# Designing an antibody Fv against a bacterial HIT domain protein

A single arginine is the only basic residue in the site studied here, on a bacterial HIT domain-containing protein. Near it lie three consecutive acidic residues and a short helix that runs into a glycine-glycine loop.

Target: MSDDCVFCTIAAGGLPADLVHEDDLFMAFRPLENLADVHALVIPRAHVSSIADVASLNDATRARMPVFIAAVASRLGLDAGGYRVVTNHGPDARQSVFHLHWHVLGGQALSESM

Starting Fv: VH: EVQLQQSGAELVRPGASVKLSCTASGFTISSSDMHWVKQRPEQGLEWIGRIFLKYSLLEYDPSFQGKATITADTSSNTAYLELSSLTSEDTAVYYCTRGTVKEPRAMDYWGQGTSVTVSS VL: DIQMTQSPASLSASVGETVTITCRASGNIYKYLAWYQQKQGKSPQLLVYNTNNLADGVPSRFSGSGSGTQYSLKINSLQPEDFGSYYCQHGRANTPSTFGGGTKLEVK

Predicted starting complex, target first:
């Protein structure tokens, strides 16, 4: 159940977001505080807690996810300079929102520390 | 049981203001997306705006900017719609509604409506 | 902003018939489409949300479908309690929500 999920609320129009791109399966928006000069979050509209639970998503959502992430990076102008794509699972990765989301980071040299 | 109880019918003069109330029971308005909808006689539904206190959000359809003011009082669990500078075009039934948990813009509970009649 | 065009504006049908009401959005609404029923003198009631999910207590003779900009509500085997007005509404994020103009379903 996703009744207190802030990203579910954003996808369903309850909380406005600074939209970058969307389609029928995914949504991309800018976070309130950037971690890089260019930063977007990509989420599936369907709720799953993290990458550890992607088996519960339907085939179309799983197949299209990397394609949508790449389209977001291209829309942000990151193809030439490059970008990093990150998702976090669990407390060691400091996951703070339990809805699968991908960080697309670029527009600057990024730290080699991962 | 979820219920939305709206205030009674209003007969008002042009140029006046009116403030309508909507008291919720069975849930708290502080955690729900609360909307207002207008329906003129023999016409369809028009979305006015919403208040979603959990996220400190207040939004209006552009056609209601300056006409409508939406507020809420968490201590009485009541949402309000104030209409200013009334004209005959404001004669309508006004509904308060609650958005669903999963789809805050799909409205699963509706108040009974408040009739506002603007006449000289 | 998204405009919703609902058709037909009125429809006459007999008990037992199957009817379809359509709604066209002026832009993609990503299946965030709801249907409401309003009986004479009553408040609207949610029938369908997210295109094809029935609200609690709604009979299975109602069904919704669609994607992109084209959506439909189908009522199989009309019952006497089904006569009234029907409205579609989009719930697409980051744009104002709007309703279709309505369809009045009357007994023939």
């Amino acid at each position: 159940m996703s009744d207190d999920c802030v990203f579910c609320t954003i996808a369903a129009g309850g909380l406005p977001a600074d939209l970058v791109h969307e389609d029928d399966l995914f949504m991309a928006f800018r976070p309130l505080e950037n971690l890089a000069d260019v930063h977007a979050l990509v989420i599936p509209r369907a709720h799953v807690s993290s990458i550890a639970d992607v088996a519960s998503l339907n085939d179309a959502t799983r197949a299209r996810m990397p394609v949508f992430i790449a389209a977001v990076a291209s829309r942000l102008g990151l193809d030439a300079g490059g970008y990093r794509v990150v998702t976090n699972h669990g407390p060691d990765a400091r996951q703070s929102v339990f809805h699968l989301h991908w960080h697309v980071l670029g527009g600057q040299a990024l730290s080699e520390s991962m | 049981e979820v219920q939305l109880q709206q205030s009674g019918a209003e007969l008002v003069r042009p140029g006046a203001s009116v403030k309508l109330s909507c008291t919720a029971s069975g849930f708290t308005i502080s955690s729900s997306d609360m909307h207002w909808v207008k329906q003129r006689p023999e016409q369809g539904l028009e979305w006015i705006g919403r208040i979603f206190l959990k996220y400190s959000l207040l939004e209006y359809d552009p056609s209601f900017q300056g006409k409508a003011t939406i507020t809420a009082d968490t201590s009485s669990n009541t949402a309000y719609l104030e209409l200013s500078s009334l004209t005959s075009e404001d004669t309508a039934v006004y509904y308060c509604t609650r958005g669903t948990v999963k789809e805050p813009r799909a409205m699963d509970y509706w108040g009974q409506g408040t009739s506002v009649t603007v006449s000289s | 902003d998204i405009q919703m065009t609902q058709s037909p504006a009125s429809l006459s049908a007999s008990v037992g018939e199957t009817v379809t009401i359509t709604c066209r959005a002026s832009g993609n609404i990503y299946k965030y489409l709801a249907w409401y029923q309003q009986k004479q003198g009553k408040s609207p009631q949610l029938l369908v949300y997210n295109t094809n999910n029935l609200a609690d207590g709604v009979p299975s003779r109602f069904s919704g479908s669609g994607s992109g900009t084209q959506y439909s509500l189908k009522i199989n085997s009309l019952q006497p309690e089904d006569f009234g007005s029907y409205y579609c509404q989009h719930g697409r994020a980051n744009t104002p929500s709007t309703f279709g103009g309505g369809t009045k379903l009357e007994v023939k």

All structures and binding outcomes are computational estimates, and none has been tested experimentally. Numbering is sequential along each chain. Binder residues are marked heavy-chain or light-chain, and all others belong to the target.

## Trial 1: heavy-chain Y55H

With heavy-chain Y55H, the modelled complex seems much more loosely bound. The CDR-H2 tyrosine hydrogen-bonds to T9 and rests against T9 and L15. The variant cannot be placed reliably, but the shorter, more polar histidine probably covers the leucine less well.

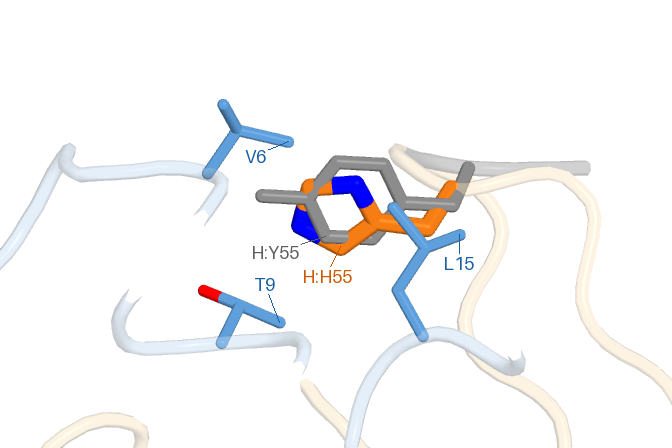
Heavy-chain Y55H overlaid on the earlier pose near V6, T9 and L15, with the old side chain gray, the new one orange and target residues blue. These views use one predicted model apiece and draw its polar contacts as dashes; some don't hold up in repeat predictions, and the text doesn't count them.

## Trial 2: light-chain K31L

The light-chain K31L variant looks like a better binder in the prediction and becomes the best design so far. The CDR-L1 lysine makes no consistent contact, whereas leucine lies against D24, suggesting that close fit serves better here than a flexible positive charge. Light-chain N94 also gains contact with P16, while heavy-chain F52, K102 and P104 lose packing against G14, M1 and A12, respectively.

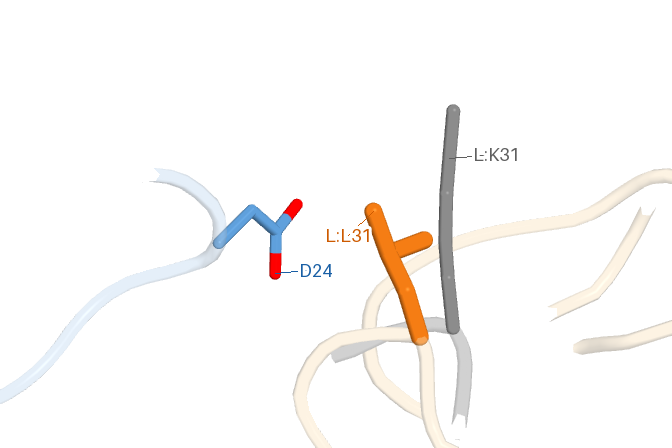
Light-chain K31L beside D24.

## Trial 3: heavy-chain F52W

Variant heavy-chain F52W behaves as an improved binder in the model and is carried forward. In CDR-H2, phenylalanine only grazes T9 and G14, while tryptophan packs against both and L15. Glycine leaves the backbone exposed, which plausibly suits a broad, flat ring. The gain comes even though heavy-chain R50 loses its packing on G14, and heavy-chain K54 and Y55 lose hydrogen bonds to the D3 backbone and T9, respectively.

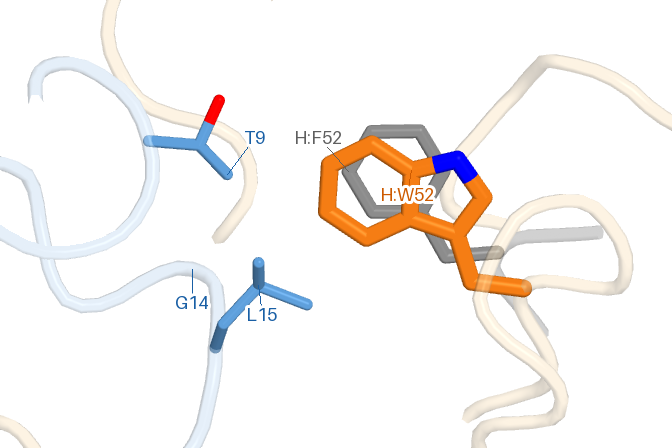
Heavy-chain F52W with T9, G14 and L15.

## Trial 4: light-chain Y32F

With light-chain Y32F, the predicted complex seems far more loosely bound. This CDR-L1 tyrosine hydrogen-bonds to the A11 backbone and R45, and packs against A12, G13 and R45. Phenylalanine lacks only the hydroxyl, yet no dependable pose emerges, implying that those hydrogen bonds anchor the interface.

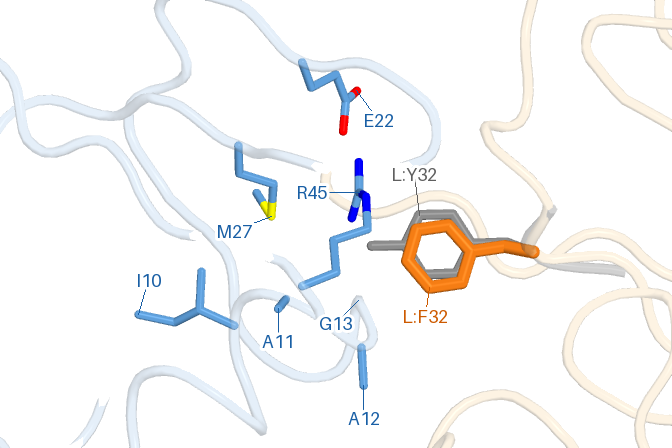
Light-chain Y32F with A11, A12, G13 and R45.

## Trial 5: heavy-chain Y55A and light-chain N94K

The variant with heavy-chain Y55A and light-chain N94K is predicted to bind much worse than the best design so far. Alanine removes the ring that covers L15, and lysine replaces a CDR-L3 amide bonded to the A17 backbone. The pose is uncertain and the effects are inseparable, although trial 1 also points to a need for the tyrosine.

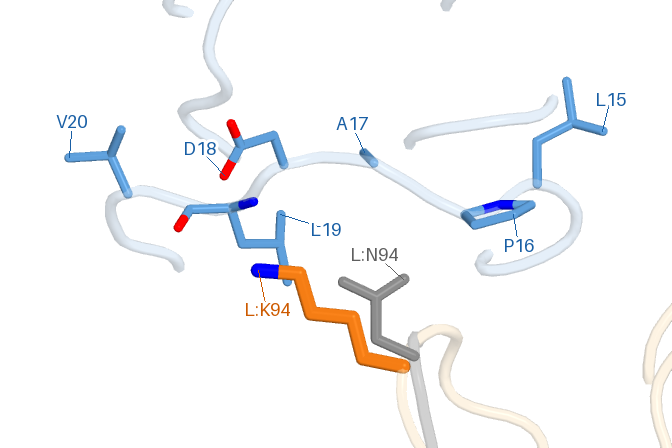
Light-chain N94K overlaid on the earlier pose near L15, P16 and A17.

## Trial 6: heavy-chain R50V and light-chain Y30D

The combination of heavy-chain R50V and light-chain Y30D behaves as a severely compromised binder in the model. Valine cannot reproduce the CDR-H2 arginine's hydrogen bond to the G14 backbone. Aspartate puts negative charge where the CDR-L1 tyrosine lies against E22 and D23. Either change could explain why no convincing pose is found.

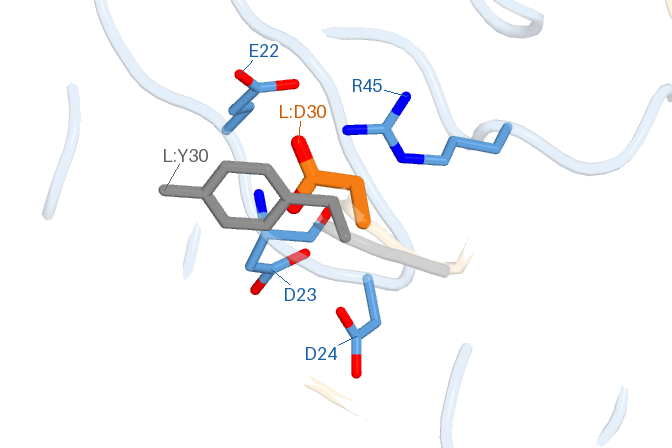
Light-chain Y30D overlaid on the earlier pose near E22, D23 and D24.

## Trial 7: heavy-chain W52F and light-chain A55E

With heavy-chain W52F and light-chain A55E, the computed complex seems far looser. The reversion gives up the tryptophan covering T9, G14 and L15, while the CDR-L2 alanine has no regular contact to lose. No reliable pose results. Since phenylalanine supported one earlier, the glutamate may contribute, though the contacts do not show how.

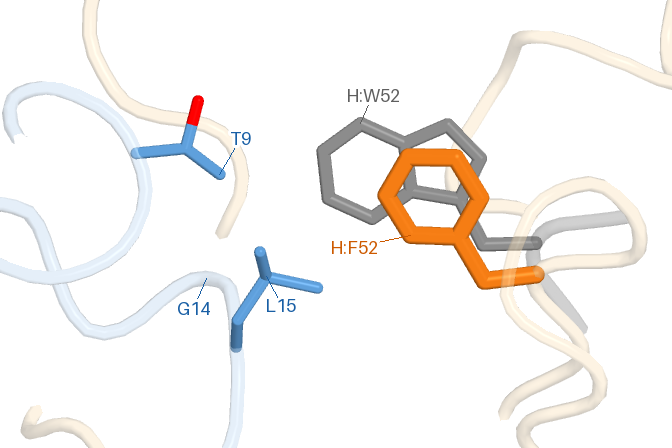
Heavy-chain W52F overlaid on the earlier pose near T9, G14 and L15.

## Trial 8: heavy-chain T100S

The heavy-chain T100S variant looks like a worse binder in the prediction. Neither residue consistently touches the target, so contacts do not explain the decline. The branched threonine may help shape CDR-H3.

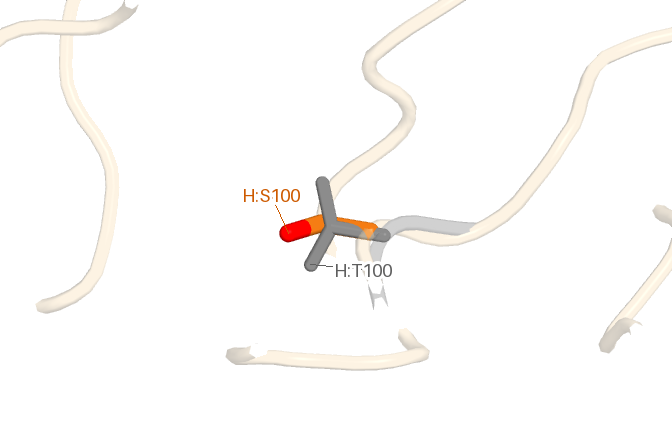
Heavy-chain T100S, with no target residue close enough to draw.

## Trial 9: heavy-chain V101N and light-chain N94Q

The variant pairing heavy-chain V101N with light-chain N94Q behaves as a greatly weakened binder in the model, and its placement is uncertain. Asparagine makes the CDR-H3 residue against D3 polar, and the longer glutamine may misplace the amide that bonds to the A17 backbone. Their individual effects are unknown.

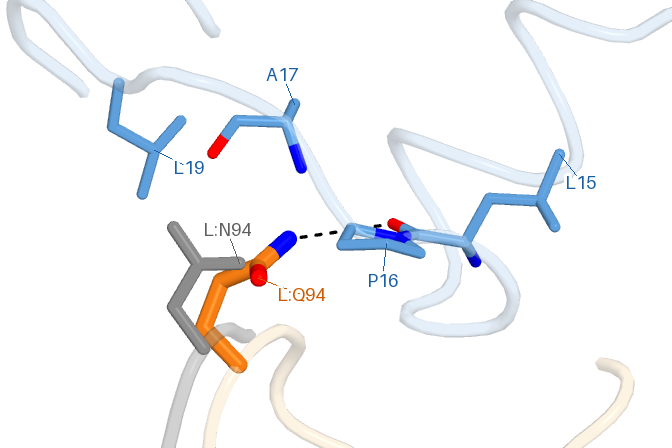
Light-chain N94Q with L15, P16, A17 and L19.

## Trial 10: light-chain Y30L

With light-chain Y30L, the modelled complex seems much more loosely bound and lacks a trustworthy pose. Leucine adds no charge, so repulsion cannot be the whole story at this position. The tyrosine's reach and flat face probably matter for covering E22 and D23, which would also fit trial 6.

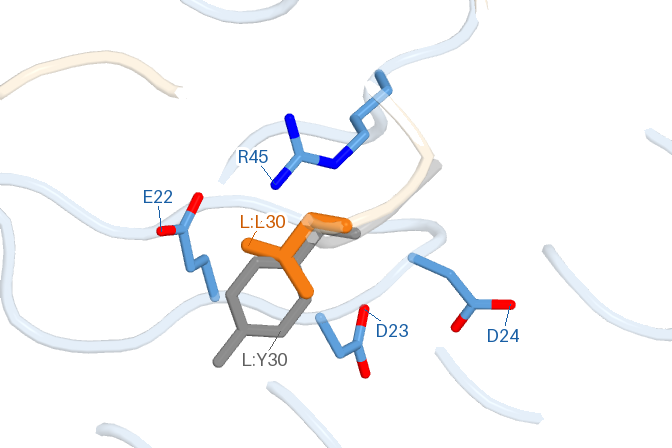
Light-chain Y30L with E22, D23, D24 and R45.

## Trial 11: heavy-chain E103D and light-chain Y32W

The variant with heavy-chain E103D and light-chain Y32W looks like a far worse binder, with no credible predicted pose. Aspartate shortens a CDR-H3 residue that only brushes A12. Tryptophan adds bulk and removes the hydroxyl serving A11 and R45. Trial 4 makes this the likelier cause, although the pair is not separated.

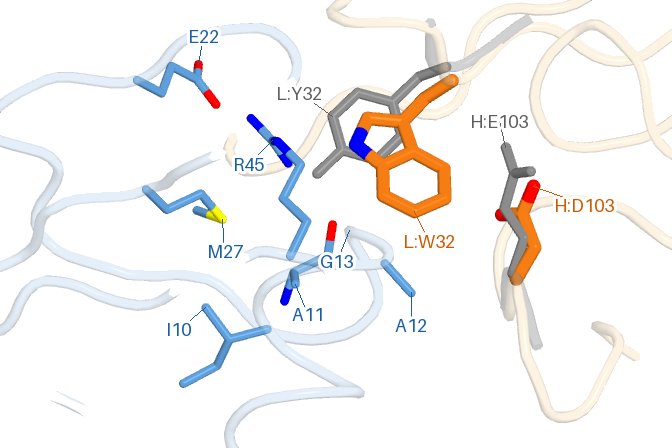
Light-chain Y32W and heavy-chain E103D, with A11, A12, G13 and R45.

## Trial 12: heavy-chain V101H

In the model, variant heavy-chain V101H behaves as a binder about equivalent to the best design so far, and it is not kept. Histidine rests against D3 as valine does, suggesting that this contact tolerates some variation in size and polarity.

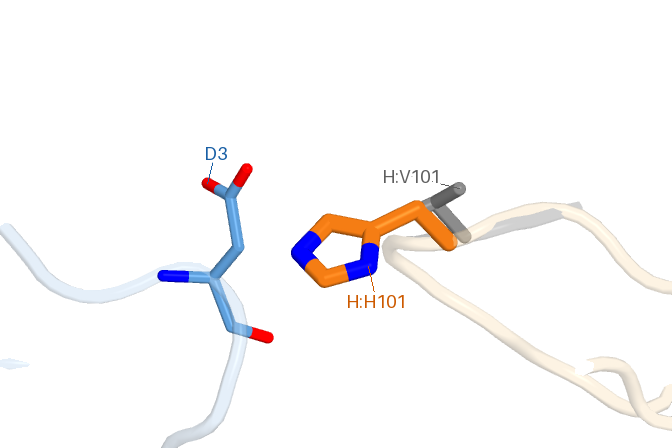
Heavy-chain V101H beside D3.

## Trial 13: heavy-chain S56D and R105F

With heavy-chain S56D and R105F, the predicted complex seems more tightly bound, and both substitutions are kept. Heavy-chain position 56, in CDR-H2, makes no stable contact before or after. In CDR-H3, arginine packs against G13, which phenylalanine only skims.

Elsewhere, heavy-chain P104 gains contact with A12, light-chain Y32 with A11 and light-chain R92 with G13, while light-chain N94 loses its bond to A17. The benefit may therefore come from neighbours settling closer, and neither substitution can be credited alone.

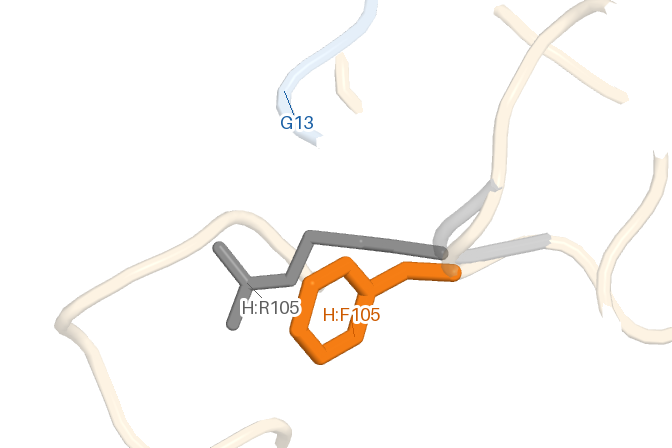
Heavy-chain R105F beside G13.

## Trial 14: light-chain R92K and A93S

The variant with light-chain R92K and A93S is expected to bind far worse than the best design so far. In CDR-L3, lysine keeps the salt bridge to E22 and avoids arginine's close approach to the like-charged R45, but loses the packing against G13. Serine retains alanine's backbone hydrogen bond to G13 and its contacts with L15 and P16. Losing the flat guanidinium or putting a hydroxyl beside nonpolar residues may be costly, but these modest contact changes do not fully explain the drop.

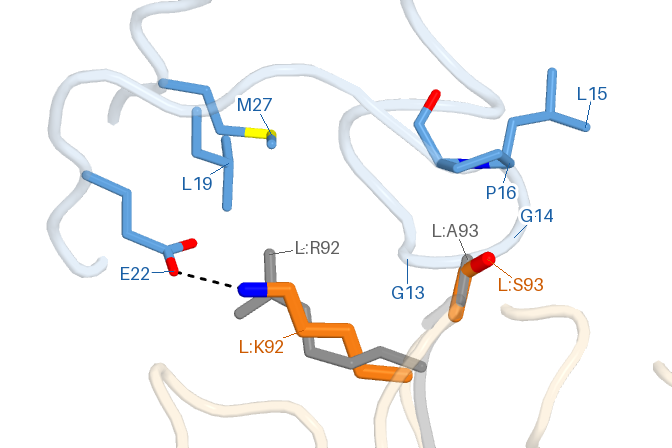
Light-chain R92K and A93S with G13, L15, P16 and E22.

## The resulting design

The best design overall comes from trial 13 and carries light-chain K31L with heavy-chain F52W, S56D and R105F. It is predicted to bind far better than the starting Fv, with a confidently modelled interface.

Final Fv: VH: EVQLQQSGAELVRPGASVKLSCTASGFTISSSDMHWVKQRPEQGLEWIGRIWLKYDLLEYDPSFQGKATITADTSSNTAYLELSSLTSEDTAVYYCTRGTVKEPFAMDYWGQGTSVTVSS VL: DIQMTQSPASLSASVGETVTITCRASGNIYLYLAWYQQKQGKSPQLLVYNTNNLADGVPSRFSGSGSGTQYSLKINSLQPEDFGSYYCQHGRANTPSTFGGGTKLEVK

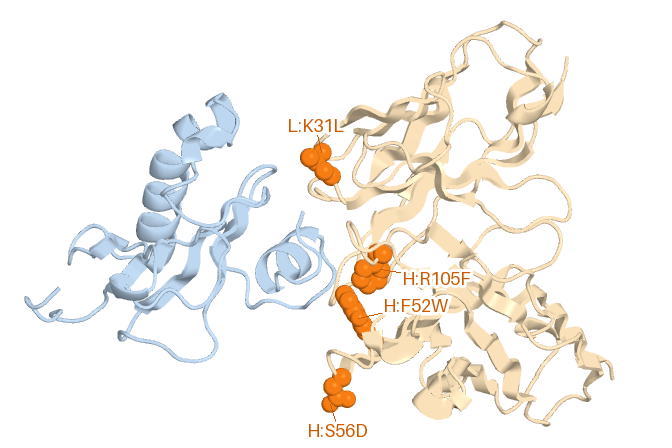
The final complex, with the target pale blue, the binder pale orange and side chains that differ from the start as orange spheres.

## What the target wants from a binder

The predictions favor close coverage of the T9 to P16 stretch, with tryptophan at heavy-chain 52 over T9 and G14 and tyrosine at heavy-chain 55 against L15. Heavy-chain L57 and P104 add nonpolar contacts with P16 and with A12 and G14, respectively. The light chain does best with tyrosine at 32 bonding to A11 and R45, tyrosine at 30 across E22 and D23, and leucine at 31 against D24.

Heavy-chain R50, which bonds to the G14 backbone, light-chain R92, which pairs with E22, and light-chain A93, which bonds to G13, also seem worth preserving, although each is changed only in combination. Heavy-chain 101 accepts valine or histidine.

The predictions argue against replacing any of the three tyrosines, even with a similar side chain, and against assuming that a residue without contacts, such as heavy-chain T100, is free to change.